# Nanobody replacements against a ParE-like toxin

The target was the ParE-like toxin of a type II ParDE toxin-antitoxin system from Anaeroplasma, possibly just one domain of it. The modelled site was a largely helical face, mixing hydrophobic and charged residues, beside a strand near the N-terminus. Every structure and binding effect described here was predicted by computation, not measured.

Target sequence: MIYSYELTDLVIKDIDDTLNYISNKLCNKKAAIDLMNNIEACINNICAFPLSYSNCNYYLIKDDSIRHAVIKNYILVFKIYDNKIIFLRFKYSKQNKIL

Starting nanobody: QVQLVESGGGLVQAGGSLRLSCAVSGRTSRPYYAGWFRQAPGKEREFVATIIWSGTFTLYADSVKGRFTISRDTAKNMVFLQMNSLKIEDTALYYCAVGSRFPFSNVPSPGGYDYWGQGTQVTVSS

Here is the predicted structure of the unmutated complex.
């Protein structure tokens, strides 16, 4: 069974800001496209095997349905609902707390 | 269900400019990326440009880079293609398309888009 998914406004902004930084500020369009491909592959795997990912206390609330995945130097935070995955945040892993 | 309506096509001399518009309406509230494709008679539909989310990340086909500019107004749900320095080989039916989920890896491919307009004709004469 494959979960459906939804991107929040926040995760869309997080990803958009990151891709823009890599492509335009670092002038590395190929790295931005590569990261975009890695994000897609990660989303697909999360939707197939969401429970294979570690719990995450992103909102300072204990919630076993909130998990994260590592993509290169970034993390993708998501929440598991019935048969839907909600993607919450996309952050550089060394940012000041993923919270 | 999303509906897309293109406008702004027409006949223009080589070296001229046109601005295409795409009105995005319907029940899905959030297209994640929008693009322009074109198809000349007897050819496959080819990628022109795409803009992702709020508009800070763009991709262009090599054949139009530096001449065409994609933009969007997310508040009005509009997507635009400014076409400058038009060439005869730019003659085609231009389609607006939106993708809402997948695939980031297929952004320059027609298969990455869930909804399509009916197209607007651009004809460039010598």
């Amino acid at each position: 069974m494959i979960y459906s998914y939804e991107l929040t406004d926040l995760v869309i902004k997080d990803i958009d800001d990151t891709l823009n930084y890599i492509s335009n500020k670092l002038c590395n369009k190929k790295a931005a496209i590569d990261l975009m491909n890695n994000i897609e592959a990660c989303i697909n795997n999360i939707c197939a095997f969401p429970l294979s990912y570690s719990n995450c206390n992103y909102y300072l609330i204990k919630d076993d349905s909130i998990r994260h995945a590592v993509i290169k130097n970034y993390i993708l935070v998501f929440k598991i609902y019935d048969n839907k995955i909600i993607f919450l945040r996309f952050k550089y892993s060394k940012q000041n707390k993923i919270l | 269900q999303v509906q897309l309506v293109e406008s702004g096509g027409g006949l223009v001399q080589a070296g001229g400019s046109l601005r295409l518009s795409c009105a995005v309406s319907g029940r899905t509230s959030r297209p994640y990326y929008a693009g322009w494709f074109r198809q000349a008679p007897g050819k496959e539909r080819e990628f022109v440009a795409t803009i992702i989310w709020s508009g800070t990340f763009t991709l262009y086909a090599d054949s139009v880079k530096g001449r065409f500019t994609i933009s969007r107004d997310t508040a009005k749900n509009m997507v635009f293609l400014q076409m400058n320095s038009l060439k005869i080989e730019d003659t085609a039916l231009y389609y607006c398309a939106v993708g809402s989920r997948f695939p980031f890896s297929n952004v320059p491919s027609p298969g990455g888009y869930d909804y399509w307009g009916q197209g607007t004709q651009v004809t460039v004469s010598s």

Numbering is sequential along each chain, with no antibody scheme. Each design was made from and compared with the baseline, meaning the best design up to that point. Replacements are always in the nanobody.

## Design 1

The replacement was L to I at position 59, in CDR2. The starting nanobody had no reliable docked position, so L59 had no assignable partners. The change was predicted to be neutral and was not kept. The placement remained uncertain.

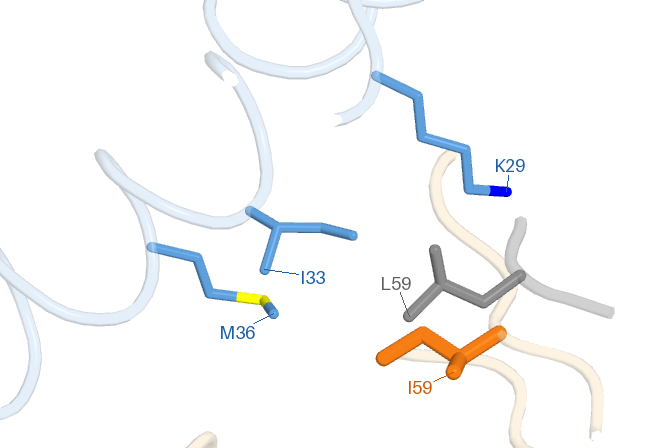
L to I at position 59 near target K29, I33 and M36, with the old side chain gray, the new one orange and target residues blue. These views use one predicted model apiece and draw its polar contacts as dashes; the text goes by what most predictions agree on, which may be fewer bonds.

## Design 2

This combined T to S at position 56 (CDR2) with P to R at position 103 (CDR3), neither old residue having trustworthy contacts. Predicted affinity rose, and the pair became the baseline.

A defined complex emerged: S56 hydrogen-bonded to target N20 and, through the backbone, to target D16, while R103 only grazed target E40. Either replacement could have been responsible.

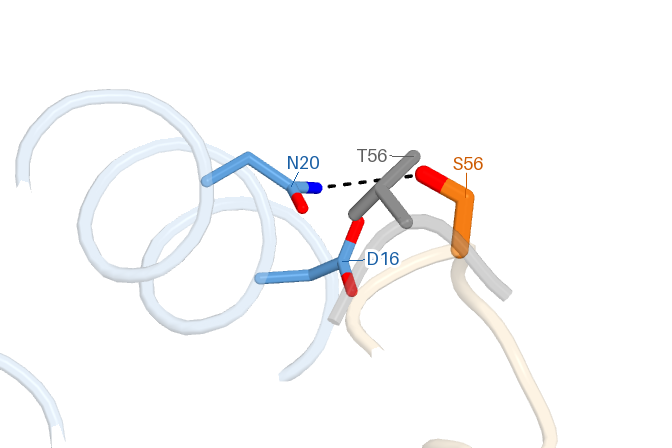
T to S at position 56, with target D16 and N20.

## Design 3

Next came I to R at position 52, a CDR2 residue resting against target D16. The design was inferior by the score and could not be docked reliably. A salt bridge might have seemed plausible, but the long, charged arginine perhaps did not fit where a compact hydrophobic side chain had.

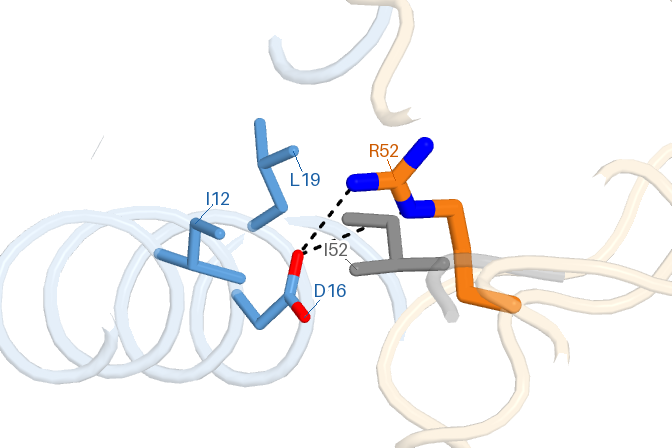
I to R at position 52, with target I12, D16 and L19.

## Design 4

The replacement was F to K at position 104, in CDR3. F104 lay against target M36 and made a backbone hydrogen bond to target E40. Predicted affinity fell, and the placement became uncertain. Putting a charge beside the hydrophobic M36 was probably costly, despite the nearby acid.

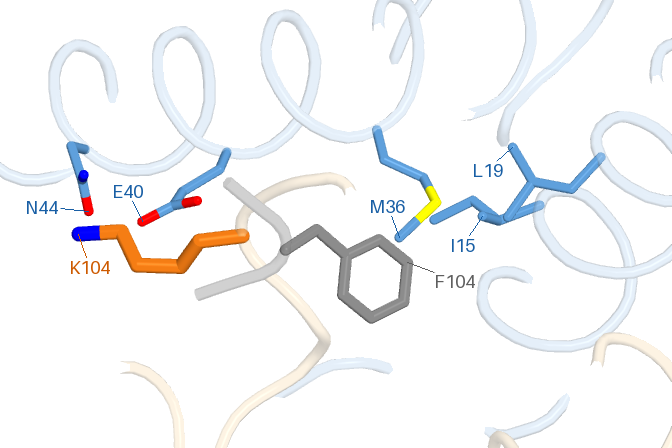
F to K at position 104, overlaid near target M36 and E40.

## Design 5

F to E at position 104 put the opposite charge by target M36 and E40. It came out behind in the prediction, without a dependable complex. Together with the lysine, this suggested that the spot disfavored charge of either sign.

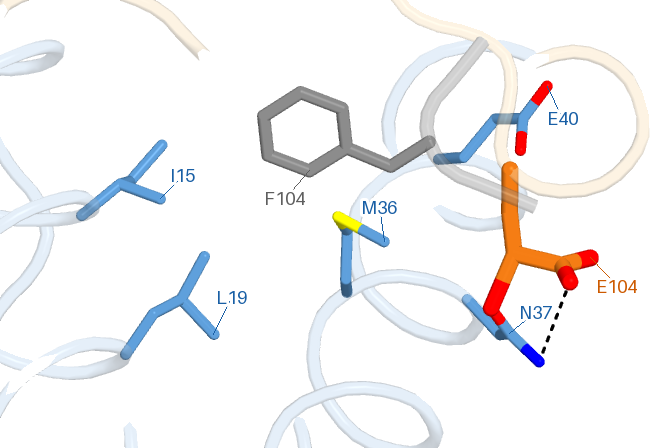
F to E at position 104, with target M36, N37 and E40.

## Design 6

Here the replacement was F to W at position 102, in CDR3. F102 touched target I39, E40 and I43, with a backbone hydrogen bond to target Y5. The design was far superior by the score and became the baseline.

W102 kept those contacts, reached target L7, I15 and M36, and hydrogen-bonded to the M36 backbone. The indole likely filled the hydrophobic pocket better while supplying a donor that phenylalanine lacks. In CDR1, R30 also gained a salt bridge to target E6 and contact with T8 and I12.

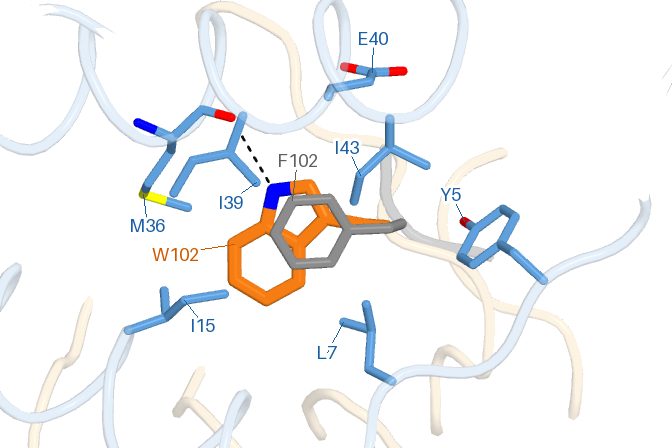
F to W at position 102, among target Y5, L7, I15, M36, I39, E40 and I43.

## Design 7

This paired F to W at position 57 with L to I at position 59. CDR2's F57 lay against target L19, S23, A32 and M36, with a backbone hydrogen bond to D16; L59 touched target K29 and I33. Predicted affinity held about level, so the baseline stayed.

W57 covered similar ground, added target N20 and I33, and hydrogen-bonded to S23, whereas I59 merely brushed target K29. Gains and losses may have cancelled.

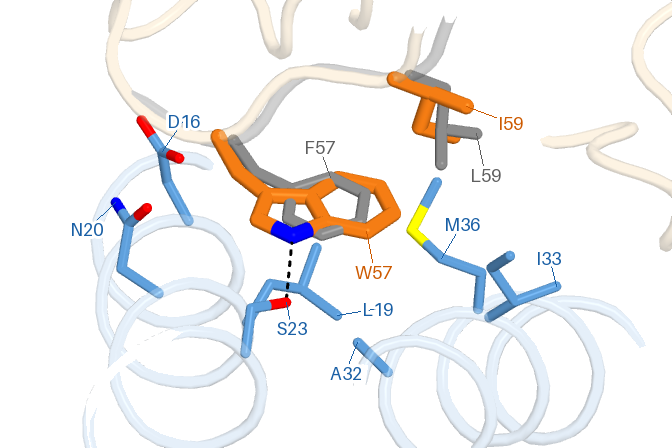
F to W at position 57 and L to I at position 59, near target L19, S23, A32 and I33.

## Design 8

The replacements were R to V at position 30 and W to F at position 102. R30 formed salt bridges with target E6 and D9, while W102 occupied the hydrophobic pocket. The pair was predicted to be strongly deleterious, and no reliable complex remained.

Reverting the tryptophan presumably gave up its benefit. However, design 2 had docked with F102 and differed only in having R30, suggesting that the arginine mattered too.

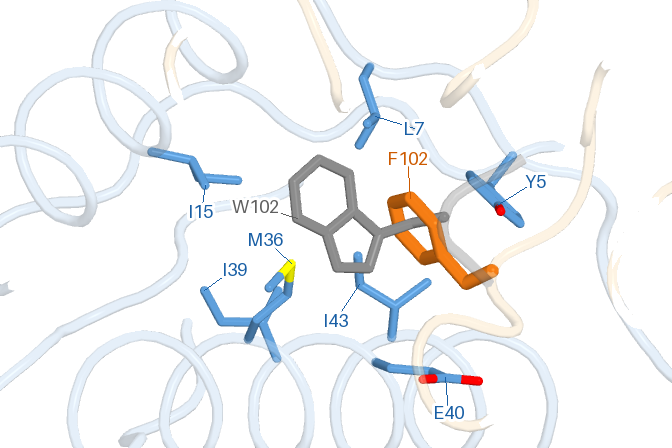
W to F at position 102, with target L7, I15, M36, I39 and I43.

## Design 9

L to Y at position 59 came with F to V at position 104, altering residues that touched target K29 and I33, and target M36 and E40, respectively. The design came out far behind in the prediction, its placement unresolved. The bulkier tyrosine or the β-branched valine might have fitted poorly; their effects could not be separated.

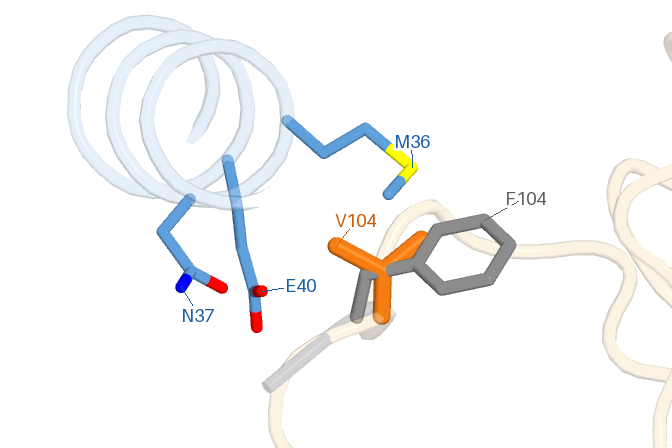
F to V at position 104, with target M36, N37 and E40.

## Design 10

F to G at position 104 removed the ring lying against target M36. Predicted affinity rose, and this became the baseline.

G104 retained the backbone hydrogen bond to target E40. Nanobody V107 now touched target M36, W102 reached target L19, and Y32 met target Y5. Glycine's small size and flexibility may have let CDR3 settle closer. The ring was evidently dispensable, so the charged variants had probably suffered from what they introduced.

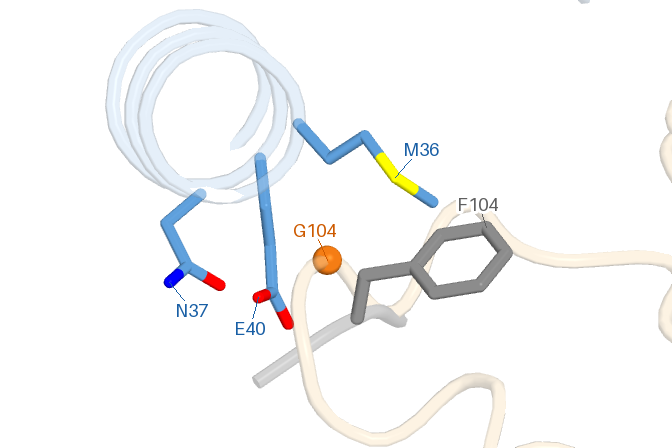
F to G at position 104, with target M36, N37 and E40.

## Design 11

This combined G to D at position 55 (CDR2) with G to S at position 104. The glycines made backbone hydrogen bonds to target D16 and E40, respectively. The result was far inferior by the score and lacked a dependable placement. D55 may have repelled target D16, or either loop may have needed glycine's freedom.

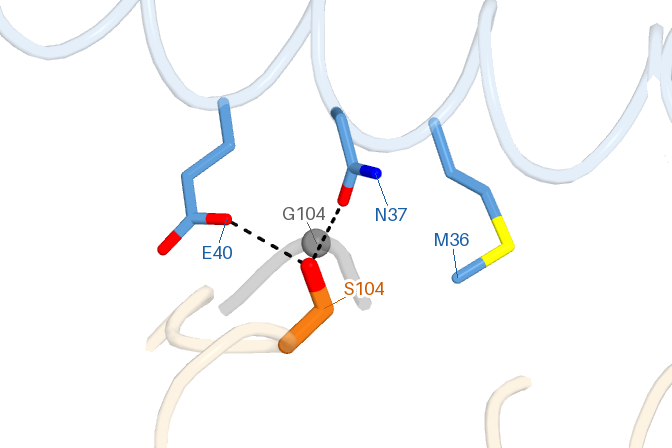
G to S at position 104, with target M36, N37 and E40.

## Design 12

The replacement was T to R at position 58, a CDR2 residue with a backbone hydrogen bond to target K29. It was predicted to be neutral and was not adopted. R58 made no consistent target contact, while nanobody R101 gained one with target Y5. Position 58 seemed peripheral.

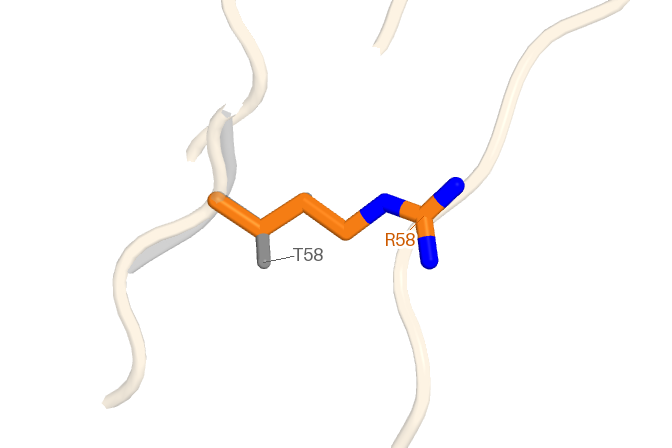
T to R at position 58, with no target residue close enough to draw.

## Design 13

Next was F to H at position 57, whose ring by then touched target L19, N20, S23, K29, A32 and M36. Predicted affinity fell sharply, and the docking became unreliable. The smaller, more polar histidine probably suited this partly hydrophobic surface poorly.

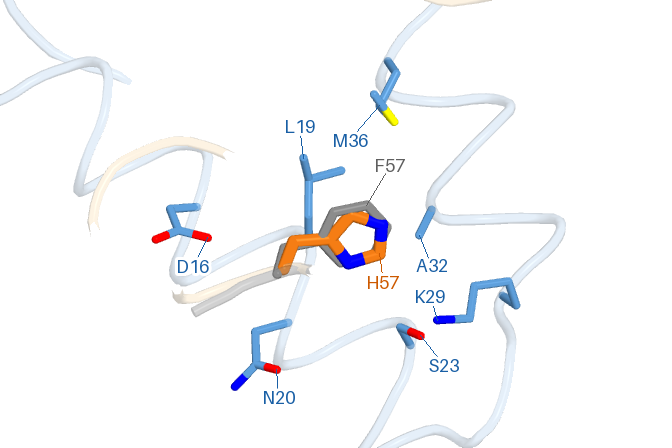
F to H at position 57, overlaid near target L19, S23, A32 and M36.

## Design 14

S to M at position 54 changed a CDR2 residue that touched target K13 and hydrogen-bonded to target D16. It was predicted to be deleterious.

M54 lay against target D9 instead, and nanobody R30 lost its salt bridge to target E6 and contacts with L7 and D9. Methionine lacks serine's hydroxyl, and its length may have displaced the arginine.

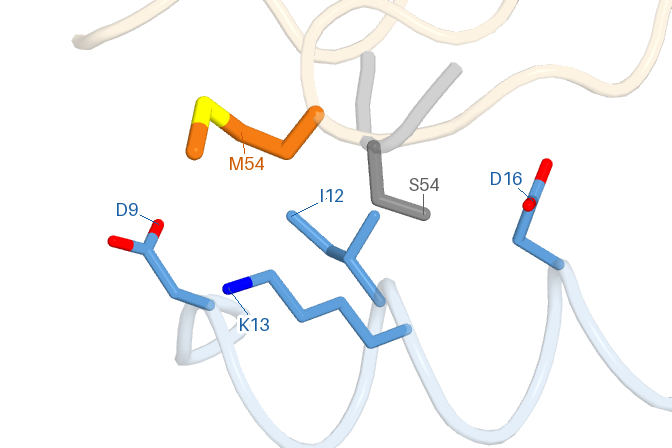
S to M at position 54, with target D9, I12, K13 and D16.

## Design 15

The replacement was R to K at position 103, which had only marginal contact with target E40. The design came out far behind in the prediction, with no trustworthy complex. The contacts did not explain so large an effect from a conservative change.

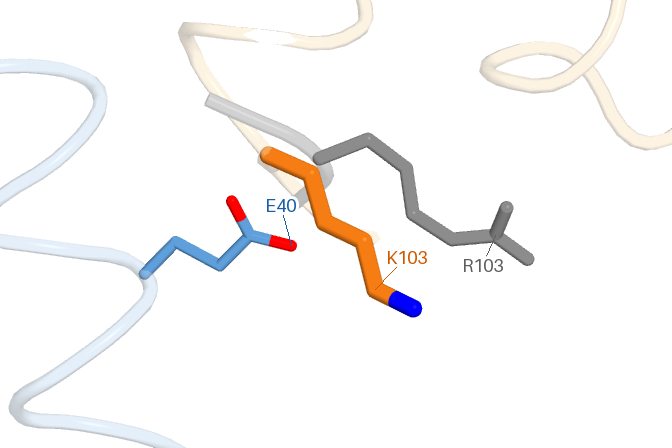
R to K at position 103, overlaid near target E40.

## Design 16

F to L at position 57 replaced the ring spanning target L19, N20, S23, K29, A32 and M36. This was far inferior by the score.

The nanobody shifted, leaving L57 against target K29, A32 and I33. Some contacts formed elsewhere, but R30 lost its salt bridge to target E6. Since histidine also fared badly and tryptophan was tolerated in design 7, the position appeared to need a large, hydrophobic aromatic ring.

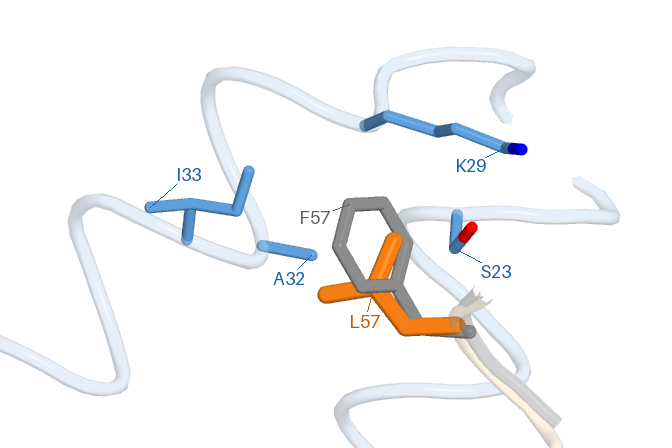
F to L at position 57, overlaid near target S23, K29, A32 and I33.

## The resulting nanobody

Design 10 was best overall, far superior to the start by the score and with a confidently modelled interface. It carried T to S at position 56, F to W at position 102, P to R at position 103 and F to G at position 104.

Final sequence: QVQLVESGGGLVQAGGSLRLSCAVSGRTSRPYYAGWFRQAPGKEREFVATIIWSGSFTLYADSVKGRFTISRDTAKNMVFLQMNSLKIEDTALYYCAVGSRWRGSNVPSPGGYDYWGQGTQVTVSS

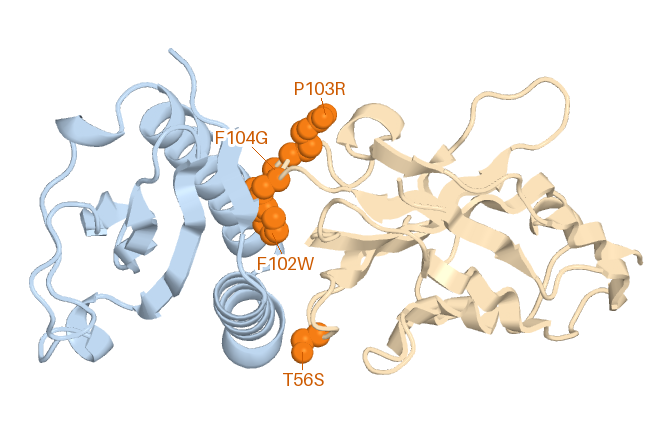
The final complex, with the target pale blue, the nanobody pale orange and side chains differing from the start as orange spheres.

## What the predictions favor

The predictions favored two aromatic anchors on the nanobody: tryptophan at 102, in the pocket lined by target L7, I15, M36, I39 and I43, and phenylalanine at 57, against target L19, A32 and M36. Around them, they favored R30 facing target E6 and D9, and compact CDR2 residues (I52, S54, G55 and S56) gathered at target D16. Glycine did best at 104, and arginine beat lysine at 103 for reasons that remained unclear.

They argued against charge at 104, arginine at 52, methionine at 54, valine at 30, and smaller side chains at either anchor. An acidic neighbor on the target was not, by itself, a good reason to add a positive charge.